User: The target is a polymerase nucleotidyl transferase domain-containing protein.

Target sequence: MAKTKEESKIGEIVVELFKQRGLSISKVVVFGSYAAGLQKNDSDIDLIIVSSDFREKSIFEKVELTTGIGWELVKRTKKPFDLMYYSDIEWEEGNSLIINAAKESGKVIYG

Starting antibody Fv, with heavy (HC) and light (LC) chains each numbered sequentially: VH: EVTLKESGPALVKPTQTLTLTCTFSGFLLIAFEVGVGWIRQPPGKALEWLANIQLYGSKSYNPSLKNRLTISKDTSKNQVVLTMTNMDPVDTATYYCARDRPYTLMVWGQGTMVTVSS VL: DIQMTQSPSSLSASVGDRVTITCLASEDIGERLAWYQQKPGKAPKLLIYAGDILQSGVPSRFSGSGSGTDYTLTISSLQPEDFATYYCQQTLSSILTFGGGTKVEIK

Predicted starting complex, target first:
Amino acid sequence: MAKTKEESKIGEIVVELFKQRGLSISKVVVFGSYAAGLQKNDSDIDLIIVSSDFREKSIFEKVELTTGIGWELVKRTKKPFDLMYYSDIEWEEGNSLIINAAKESGKVIYG
Amino acid sequence: EVTLKESGPALVKPTQTLTLTCTFSGFLLIAFEVGVGWIRQPPGKALEWLANIQLYGSKSYNPSLKNRLTISKDTSKNQVVLTMTNMDPVDTATYYCARDRPYTLMVWGQGTMVTVSS
Amino acid sequence: DIQMTQSPSSLSASVGDRVTITCLASEDIGERLAWYQQKPGKAPKLLIYAGDILQSGVPSRFSGSGSGTDYTLTISSLQPEDFATYYCQQTLSSILTFGGGTKVEIK
Repeated sequence: MAKTKEESKIGEIVVELFKQRGLSISKVVVFGSYAAGLQKNDSDIDLIIVSSDFREKSIFEKVELTTGIGWELVKRTKKPFDLMYYSDIEWEEGNSLIINAAKESGKVIYG
Repeated sequence: EVTLKESGPALVKPTQTLTLTCTFSGFLLIAFEVGVGWIRQPPGKALEWLANIQLYGSKSYNPSLKNRLTISKDTSKNQVVLTMTNMDPVDTATYYCARDRPYTLMVWGQGTMVTVSS
Repeated sequence: DIQMTQSPSSLSASVGDRVTITCLASEDIGERLAWYQQKPGKAPKLLIYAGDILQSGVPSRFSGSGSGTDYTLTISSLQPEDFATYYCQQTLSSILTFGGGTKVEIK
């Protein structure tokens, strides 16, 4: 599985931003049009970030823990992102349509 | 590439409920993880934001219209639905849906004209 | 909610002119601002987001600048296809608000 320089950079930034907040990362997954190789200069990027620190967390708690990460990614990469946060348990159980699609067609860029 | 298309009635009578549907096409795996906003524009006037449904499903509404608006997702059909009650002639406008990405309304539909009259 | 005051409401200009449109937020929005172009009968089109990031496919004659409460859209050399209405929008709040629009007309 070959990563582009851009994908490696995105992964590094996400890891850095999580570390700054005392959060662990199990996995970073790119999916959607970007992962399918349909990216252009204006392609947006859908990211799934998997962390054991998201276990038993509500959506609001996950957003609170990750405040500012989306903005930093946009400013540093100059691309818009959708960030989706799942626990490692949620990722393994696969009860989400988005997780199952990401497992099938996504690209792991960290973990 | 994502595209959006609005659908709904072109003509609505006063007091009726308007239901508008935004349908996604293109490379989207699952619609319920896509943020969507609704915006309207009366003829010759400025854009007015109505409602958003965010990634993860949280919702926000224009405070002046909040009592009249409901936004929801239908993930089985790749659709977002806006309902607006008690329509009035002043609500005559072109209604747009747009993909809400972090810090922008990135992709807009063509818009659908809704006329409210007797 | 955050009010956006856009000026001027309209302007007349010639092809080749430098055009500047301003947008004032009622509070510091930290560059969470987008600019849209709308031609008659068409949907708005994103030009600039996050204050100064040019959307892909948008000509480089468009630029955004500003910080805090004060933001500017500049068209360095107006082209015939740039005659349109321009809107700013703050994206800091979950309650989104647009500026009132600036109509750019041929002189």

Expert: Every structure and change in binding described here is a prediction rather than a measurement.

User: What does HC L29Q + HC P102W do as a first step?

Expert: HC P102 rests against target F81, while HC L29 has no steady contact. The pair is expected to hurt, so the starting design remains the template on which swaps are made. HC Q29 stays unengaged, and HC W102 reaches target G70 and V74, but HC Y103 loses its hold on target G70 and W71. The bulky indole may displace its neighbour.

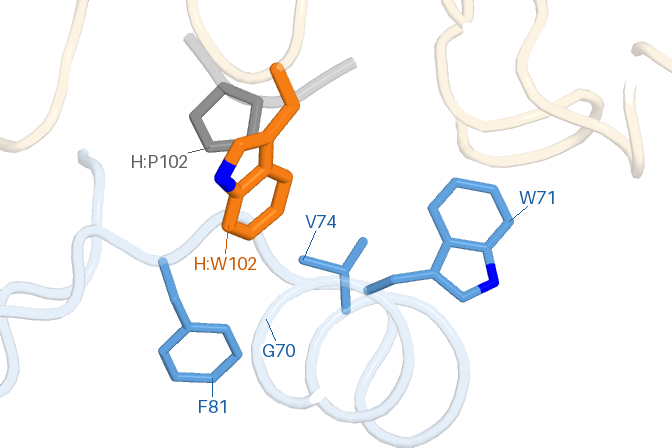
HC P102W near target G70, W71, V74 and F81, with the old binder overlaid on the new pose, the old side chain gray, the new orange and the target blue. Here and below, any dashes link polar atoms that lie close in one sampled model; the text goes by what most predictions agree on, which may be fewer bonds.

User: What about HC R99Y + LC I53Y?

Expert: HC R99 forms salt bridges with target D44, D46 and D82, and LC I53 lies against target V74 and K78. Computed binding goes down sharply. No reliable pose emerges. Removing a positive charge from the acidic cluster is a plausible cause, though the larger ring at LC 53 could contribute.

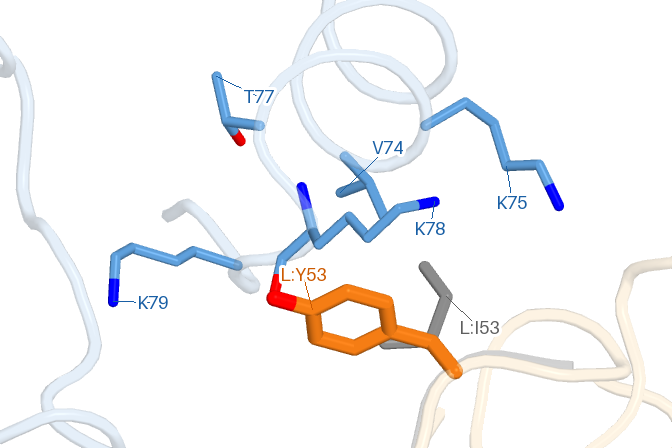
LC I53Y, overlaid on the earlier pose, near target V74, K75 and K78.

User: How does HC Y56L + LC Y49A fare?

Expert: HC Y56 touches target I59 and M84 and hydrogen-bonds to the backbone of target Y85. LC Y49, a framework residue, meets target V74 and P80 and bonds to the backbone of target K78. This variant is predicted to bind worse. HC L56 keeps only target I59, and LC A49 has no steady partner. The pose shifts, bringing HC F32 onto target V63 and L83 but drawing HC Y103 off target G70 and W71. The losses presumably outweigh the gain.

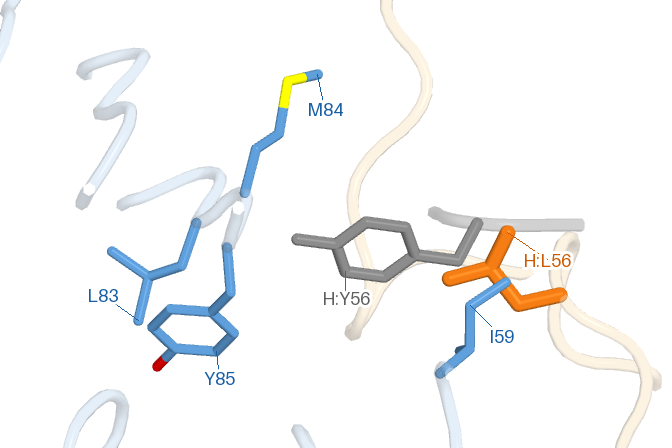
HC Y56L with target I59, L83, M84 and Y85.

User: And HC L55F + HC Y56D?

Expert: Both CDR-H2 residues contact target M84, with HC Y56 also reaching target I59 and Y85. The modelled interface improves, and this becomes the template. HC F55 settles against target I59 and V63, while HC D56 grazes target I59 and F60. In the shifted pose, HC A31 meets target D82, and HC F32 gains target V63 and a backbone-to-backbone hydrogen bond with target L83. HC Y103 and LC Y49 give up their hydrogen bonds. A better fit on the hydrophobic patch may compensate, but neither swap can be credited alone.

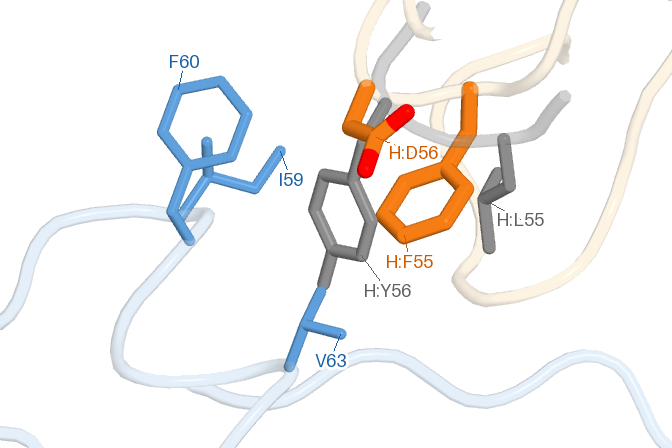
HC L55F + HC Y56D near target I59, F60 and V63, with the old binder overlaid on the new pose.

User: What happens with LC S56T?

Expert: LC S56, in CDR-L2, hydrogen-bonds to the backbone of target N41. Computed binding is essentially unchanged, and the template keeps serine. Threonine makes no lasting contact, which suggests that this hydrogen bond is worth little.

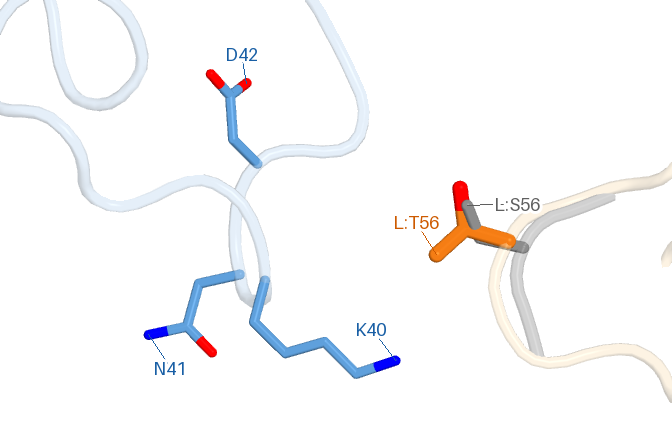
LC S56T beside target K40, N41 and D42.

User: What comes of HC F32M + LC R32F?

Expert: HC F32 nestles among target K62, V63, L83 and Y85, pairing backbones with L83, and LC R32 lies on target W71. The variant is predicted to bind far more weakly and cannot be placed with confidence. Methionine may fill the aromatic site poorly, and phenylalanine lacks arginine's charge, but their effects cannot be separated here.

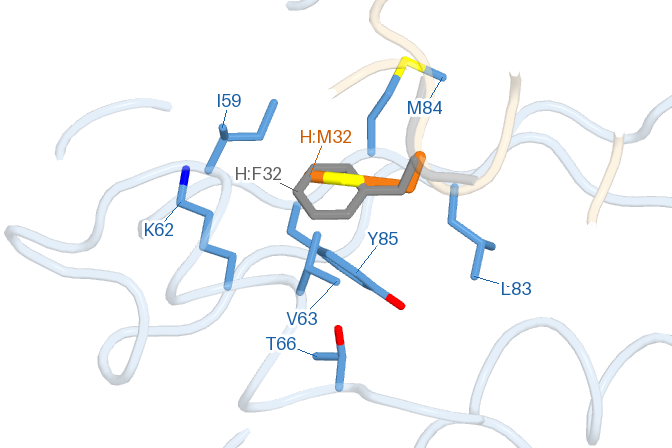
HC F32M among target K62, V63, L83 and Y85.

User: How about HC A31I + LC S56L?

Expert: HC A31 touches target D82, and LC S56 bonds to the backbone of target N41. Predicted binding stays about level, so neither swap is kept. HC I31 still meets target D82, and LC L56 only brushes target D42. The extra hydrocarbon apparently finds little use beside these acidic residues.

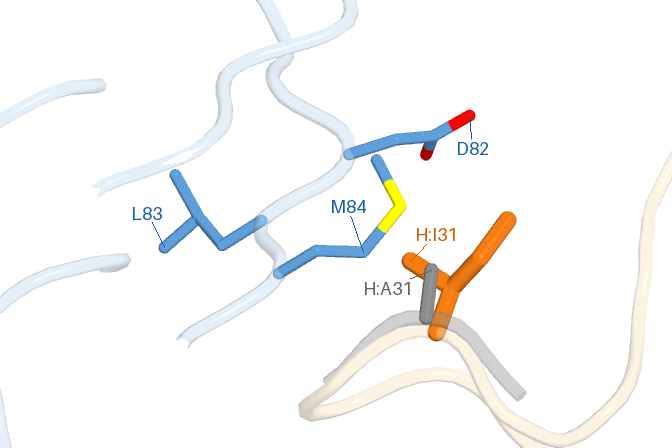
HC A31I with target D82, L83 and M84.

User: What does LC R32W do by itself?

Expert: The arginine, in CDR-L1, sits against target W71. The modelled interface deteriorates severely, leaving no trustworthy pose. Because this swap stands alone, it shows that the position matters to the prediction. Arginine can lay its positive charge over an indole ring, and a second tryptophan may both lose that attraction and fit badly.

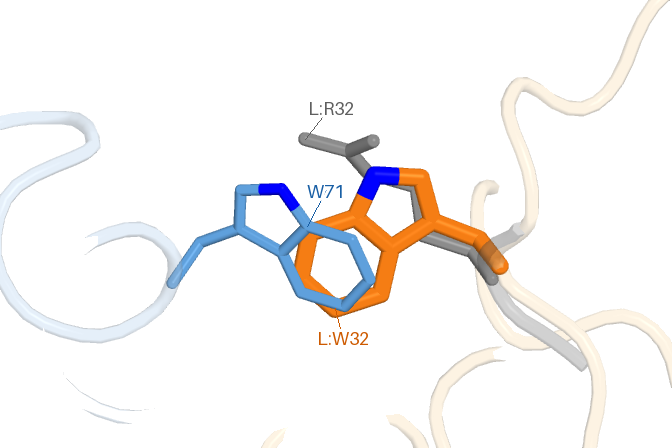
LC R32W, overlaid on the earlier pose, beside target W71.

User: And LC A50N + LC I53W?

Expert: LC A50 touches target W71, and its backbone hydrogen-bonds to target K75. LC I53 contacts target V74 and K78. Together the swaps are expected to hurt badly, and the resulting pose is uncertain. Both enlarge side chains where CDR-L2 lies close to a target helix, so crowding is a reasonable guess.

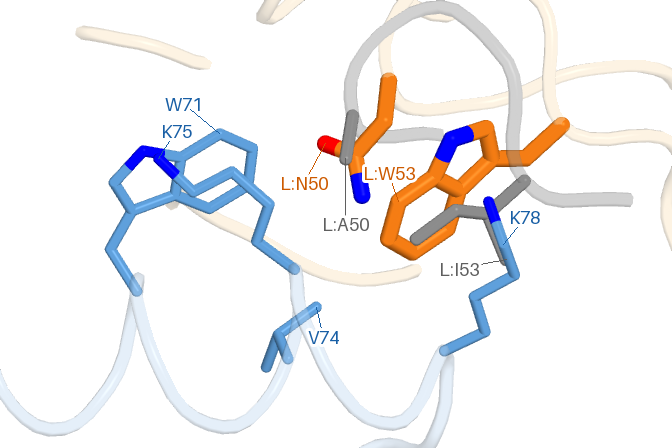
LC A50N + LC I53W near target W71, V74, K75 and K78.

User: Does HC Y103L change anything?

Expert: In the template, this CDR-H3 tyrosine leans on target W71. The variant is predicted to bind about as well, and tyrosine stays. Leucine contacts target W71 and V74, while LC S56 picks up target D42. Nonpolar bulk seems sufficient here, without the ring or hydroxyl.

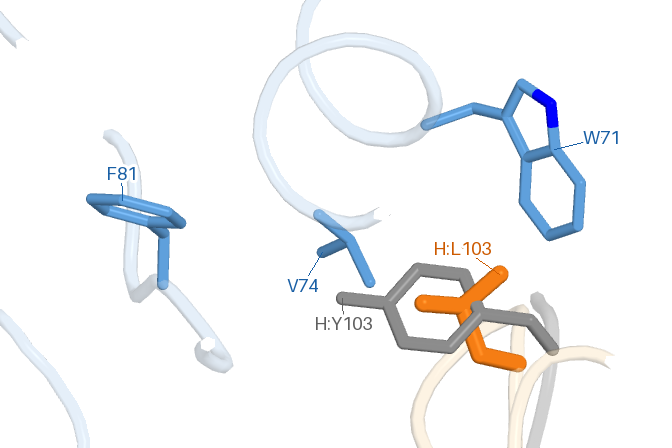
HC Y103L with target W71, V74 and F81.

User: What about HC Y103Q + LC Y49E?

Expert: These tyrosines cover target W71 and V74, respectively. Computed binding goes down steeply. HC Q103 holds no steady contact, and LC E49 only skims target P80. Since leucine is tolerated at HC 103, the likely problem is putting polar or charged groups over a nonpolar surface, though either swap could dominate.

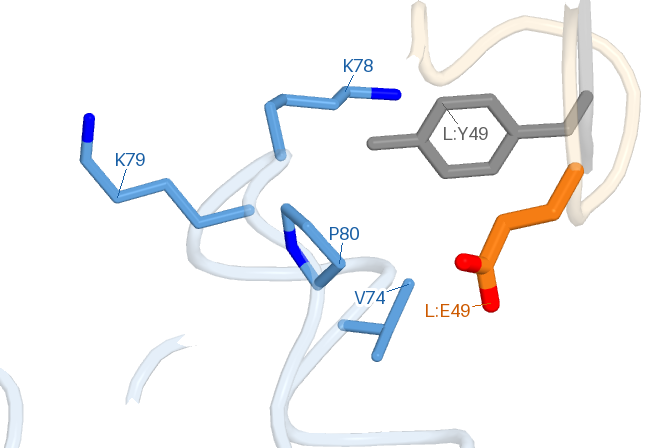
LC Y49E near target V74, K78, K79 and P80.

User: How does LC R32E + LC D52T turn out?

Expert: LC R32 contacts target W71, and LC D52 forms a salt bridge with target K75. This design is predicted to bind much worse, with no dependable pose to inspect. Losing the arginine fits the result for LC R32W, and removing the acid opposite the target lysine may add to the cost.

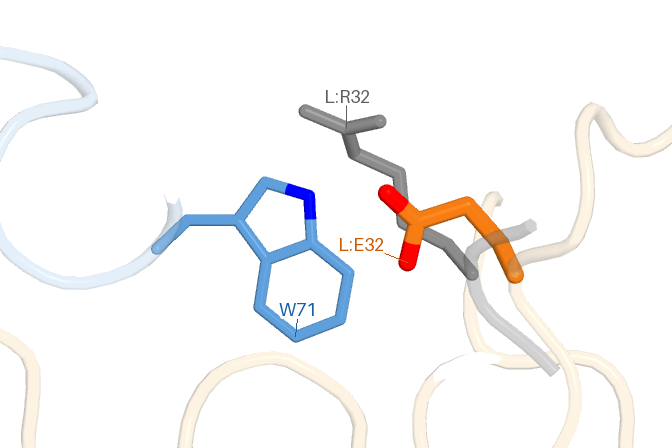
LC R32E beside target W71.

User: What if the step is just HC D56T?

Expert: HC D56 makes only glancing contact with target I59 and F60. Computed binding holds roughly steady, so the template retains aspartate. Threonine sits more fully against both residues, and LC Y49 regains its bond to the backbone of target K78. The added contacts do not explain the flat result.

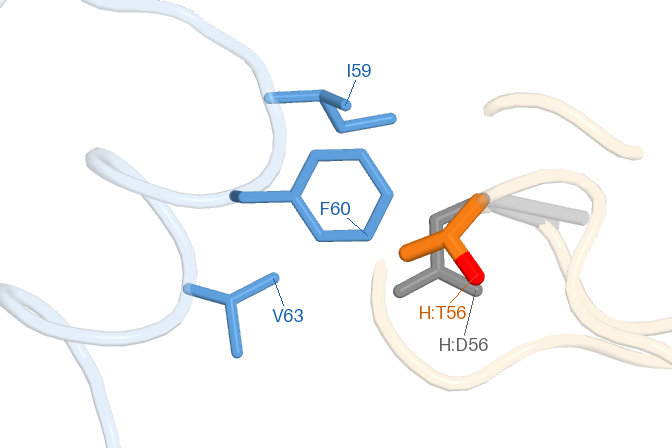
HC D56T with target I59, F60 and V63.

User: And HC V34E?

Expert: HC V34, in CDR-H1, is just within reach of target D82. The swap is expected to hurt. Glutamate puts a negative charge beside that aspartate, and the loop loses other contacts: HC I30 with target I98, HC A31 with target D82, and the backbone bond from HC F32 to target L83. Repulsion probably pushes the loop away.

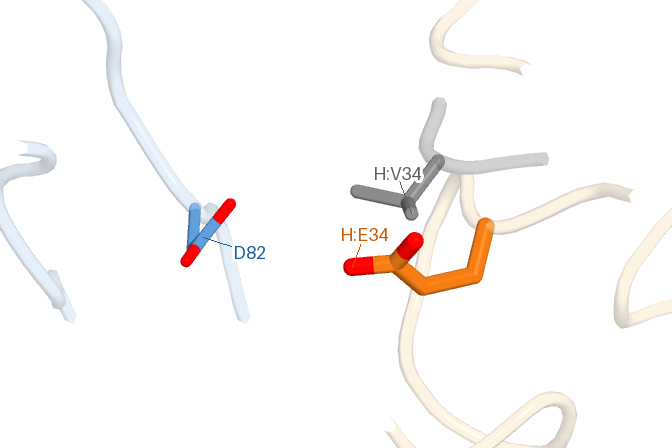
HC V34E beside target D82.

User: What follows from HC A31D + LC Y49F?

Expert: HC A31 rests on target D82, and LC Y49 on target V74. The modelled interface deteriorates. LC F49 spreads over target V74, K79 and P80, and HC F32 and HC F55 gain some packing. However, HC D31 merely grazes target I98, HC I30 loses that residue, HC F32 loses its backbone bond, and HC R101 loses its salt bridge to target D44. An acid near the acidic cluster is the likelier culprit, by analogy with HC V34E, but it is not tested alone.

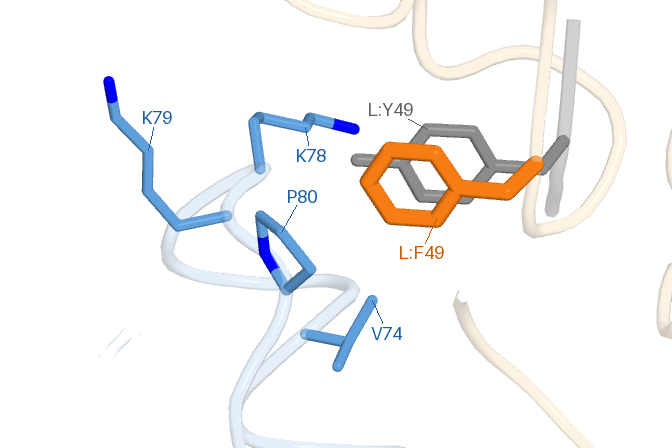
LC Y49F near target V74, K78, K79 and P80.

User: How about HC V34T + HC D100S?

Expert: HC V34 lightly touches target D82, and HC D100, in CDR-H3, has no steady target partner. Computed binding goes up, and both swaps enter the template. HC T34 still only grazes target D82 and HC S100 remains unengaged, so contacts do not explain the gain. One possibility is that removing a negative charge between HC R99 and HC R101 suits the acidic surface they face.

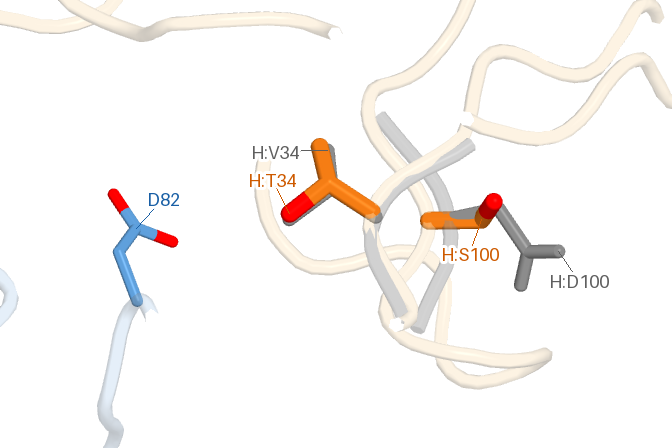
HC V34T + HC D100S near target D82.

User: What does HC P102L do?

Expert: In this template, HC P102 has no stable contact with the target. The variant is predicted to bind more tightly and becomes the new template. Leucine reaches target W71, which LC E31 stops touching, while HC I30 gains target M84 and HC R101 gains target F81. Leucine may cover the nonpolar surface without the crowding suspected for tryptophan, although that earlier step involves another template and a second swap.

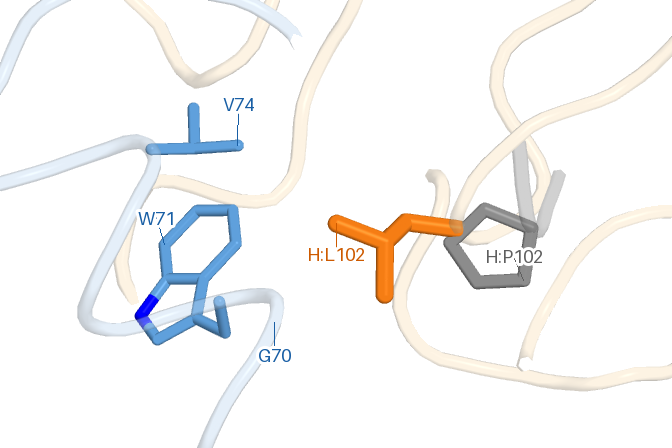
HC P102L with target G70, W71 and V74.

User: And LC D52E + LC S56D?

Expert: LC D52 pairs with target K75 and K78. LC S56 touches target D42 and bonds to the backbones of target N41 and D42. Predicted binding hardly moves, and the template stands. LC E52 preserves both salt bridges, while LC D56 only brushes target N41, D42 and S43. Charge seems to matter more than length at LC 52, and LC 56 again looks permissive.

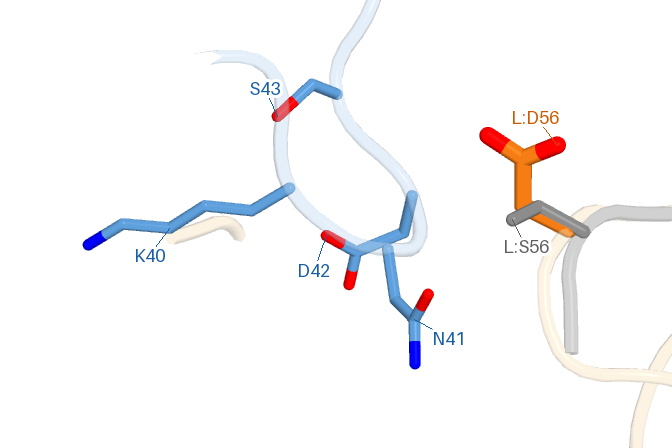
LC S56D beside target K40, N41, D42 and S43.

User: Which design comes out best overall?

Expert: It carries HC V34T + HC L55F + HC Y56D + HC D100S + HC P102L, with LC unchanged, and is predicted to bind far better than the start, with a confidently modelled interface.

Its sequence: VH: EVTLKESGPALVKPTQTLTLTCTFSGFLLIAFETGVGWIRQPPGKALEWLANIQFDGSKSYNPSLKNRLTISKDTSKNQVVLTMTNMDPVDTATYYCARSRLYTLMVWGQGTMVTVSS VL: DIQMTQSPSSLSASVGDRVTITCLASEDIGERLAWYQQKPGKAPKLLIYAGDILQSGVPSRFSGSGSGTDYTLTISSLQPEDFATYYCQQTLSSILTFGGGTKVEIK

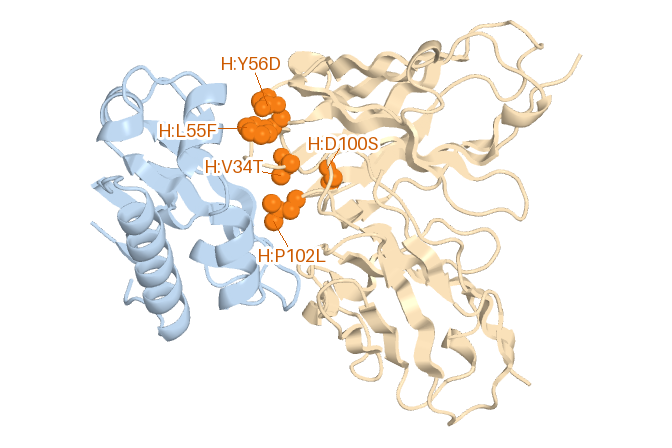
The whole final complex, with the target pale blue, the binder pale orange and the side chains that differ from the start as orange spheres.

User: What does this target want from a binder?

Expert: The predictions favor positive charge facing target D44 and D82, supplied by HC R99 and HC R101. Around target I59 and V63, they favor the aromatic rings of HC F32 and HC F55, with HC F32 also pairing backbones with target L83. Target W71 and V74 suit arginine at LC 32 alongside nonpolar packing from HC L102, LC Y49, LC A50 and LC I53, while the acids LC E31 and LC D52 match the nearby target lysines.

They disfavor added acids in CDR-H1 near target D82, and the loss of LC R32. Paired swaps also caution against enlarging LC 50 and LC 53, putting tryptophan at HC 102, or making HC 103 and LC 49 strongly polar. There is more freedom at LC 56, and HC 56 accepts either aspartate or threonine.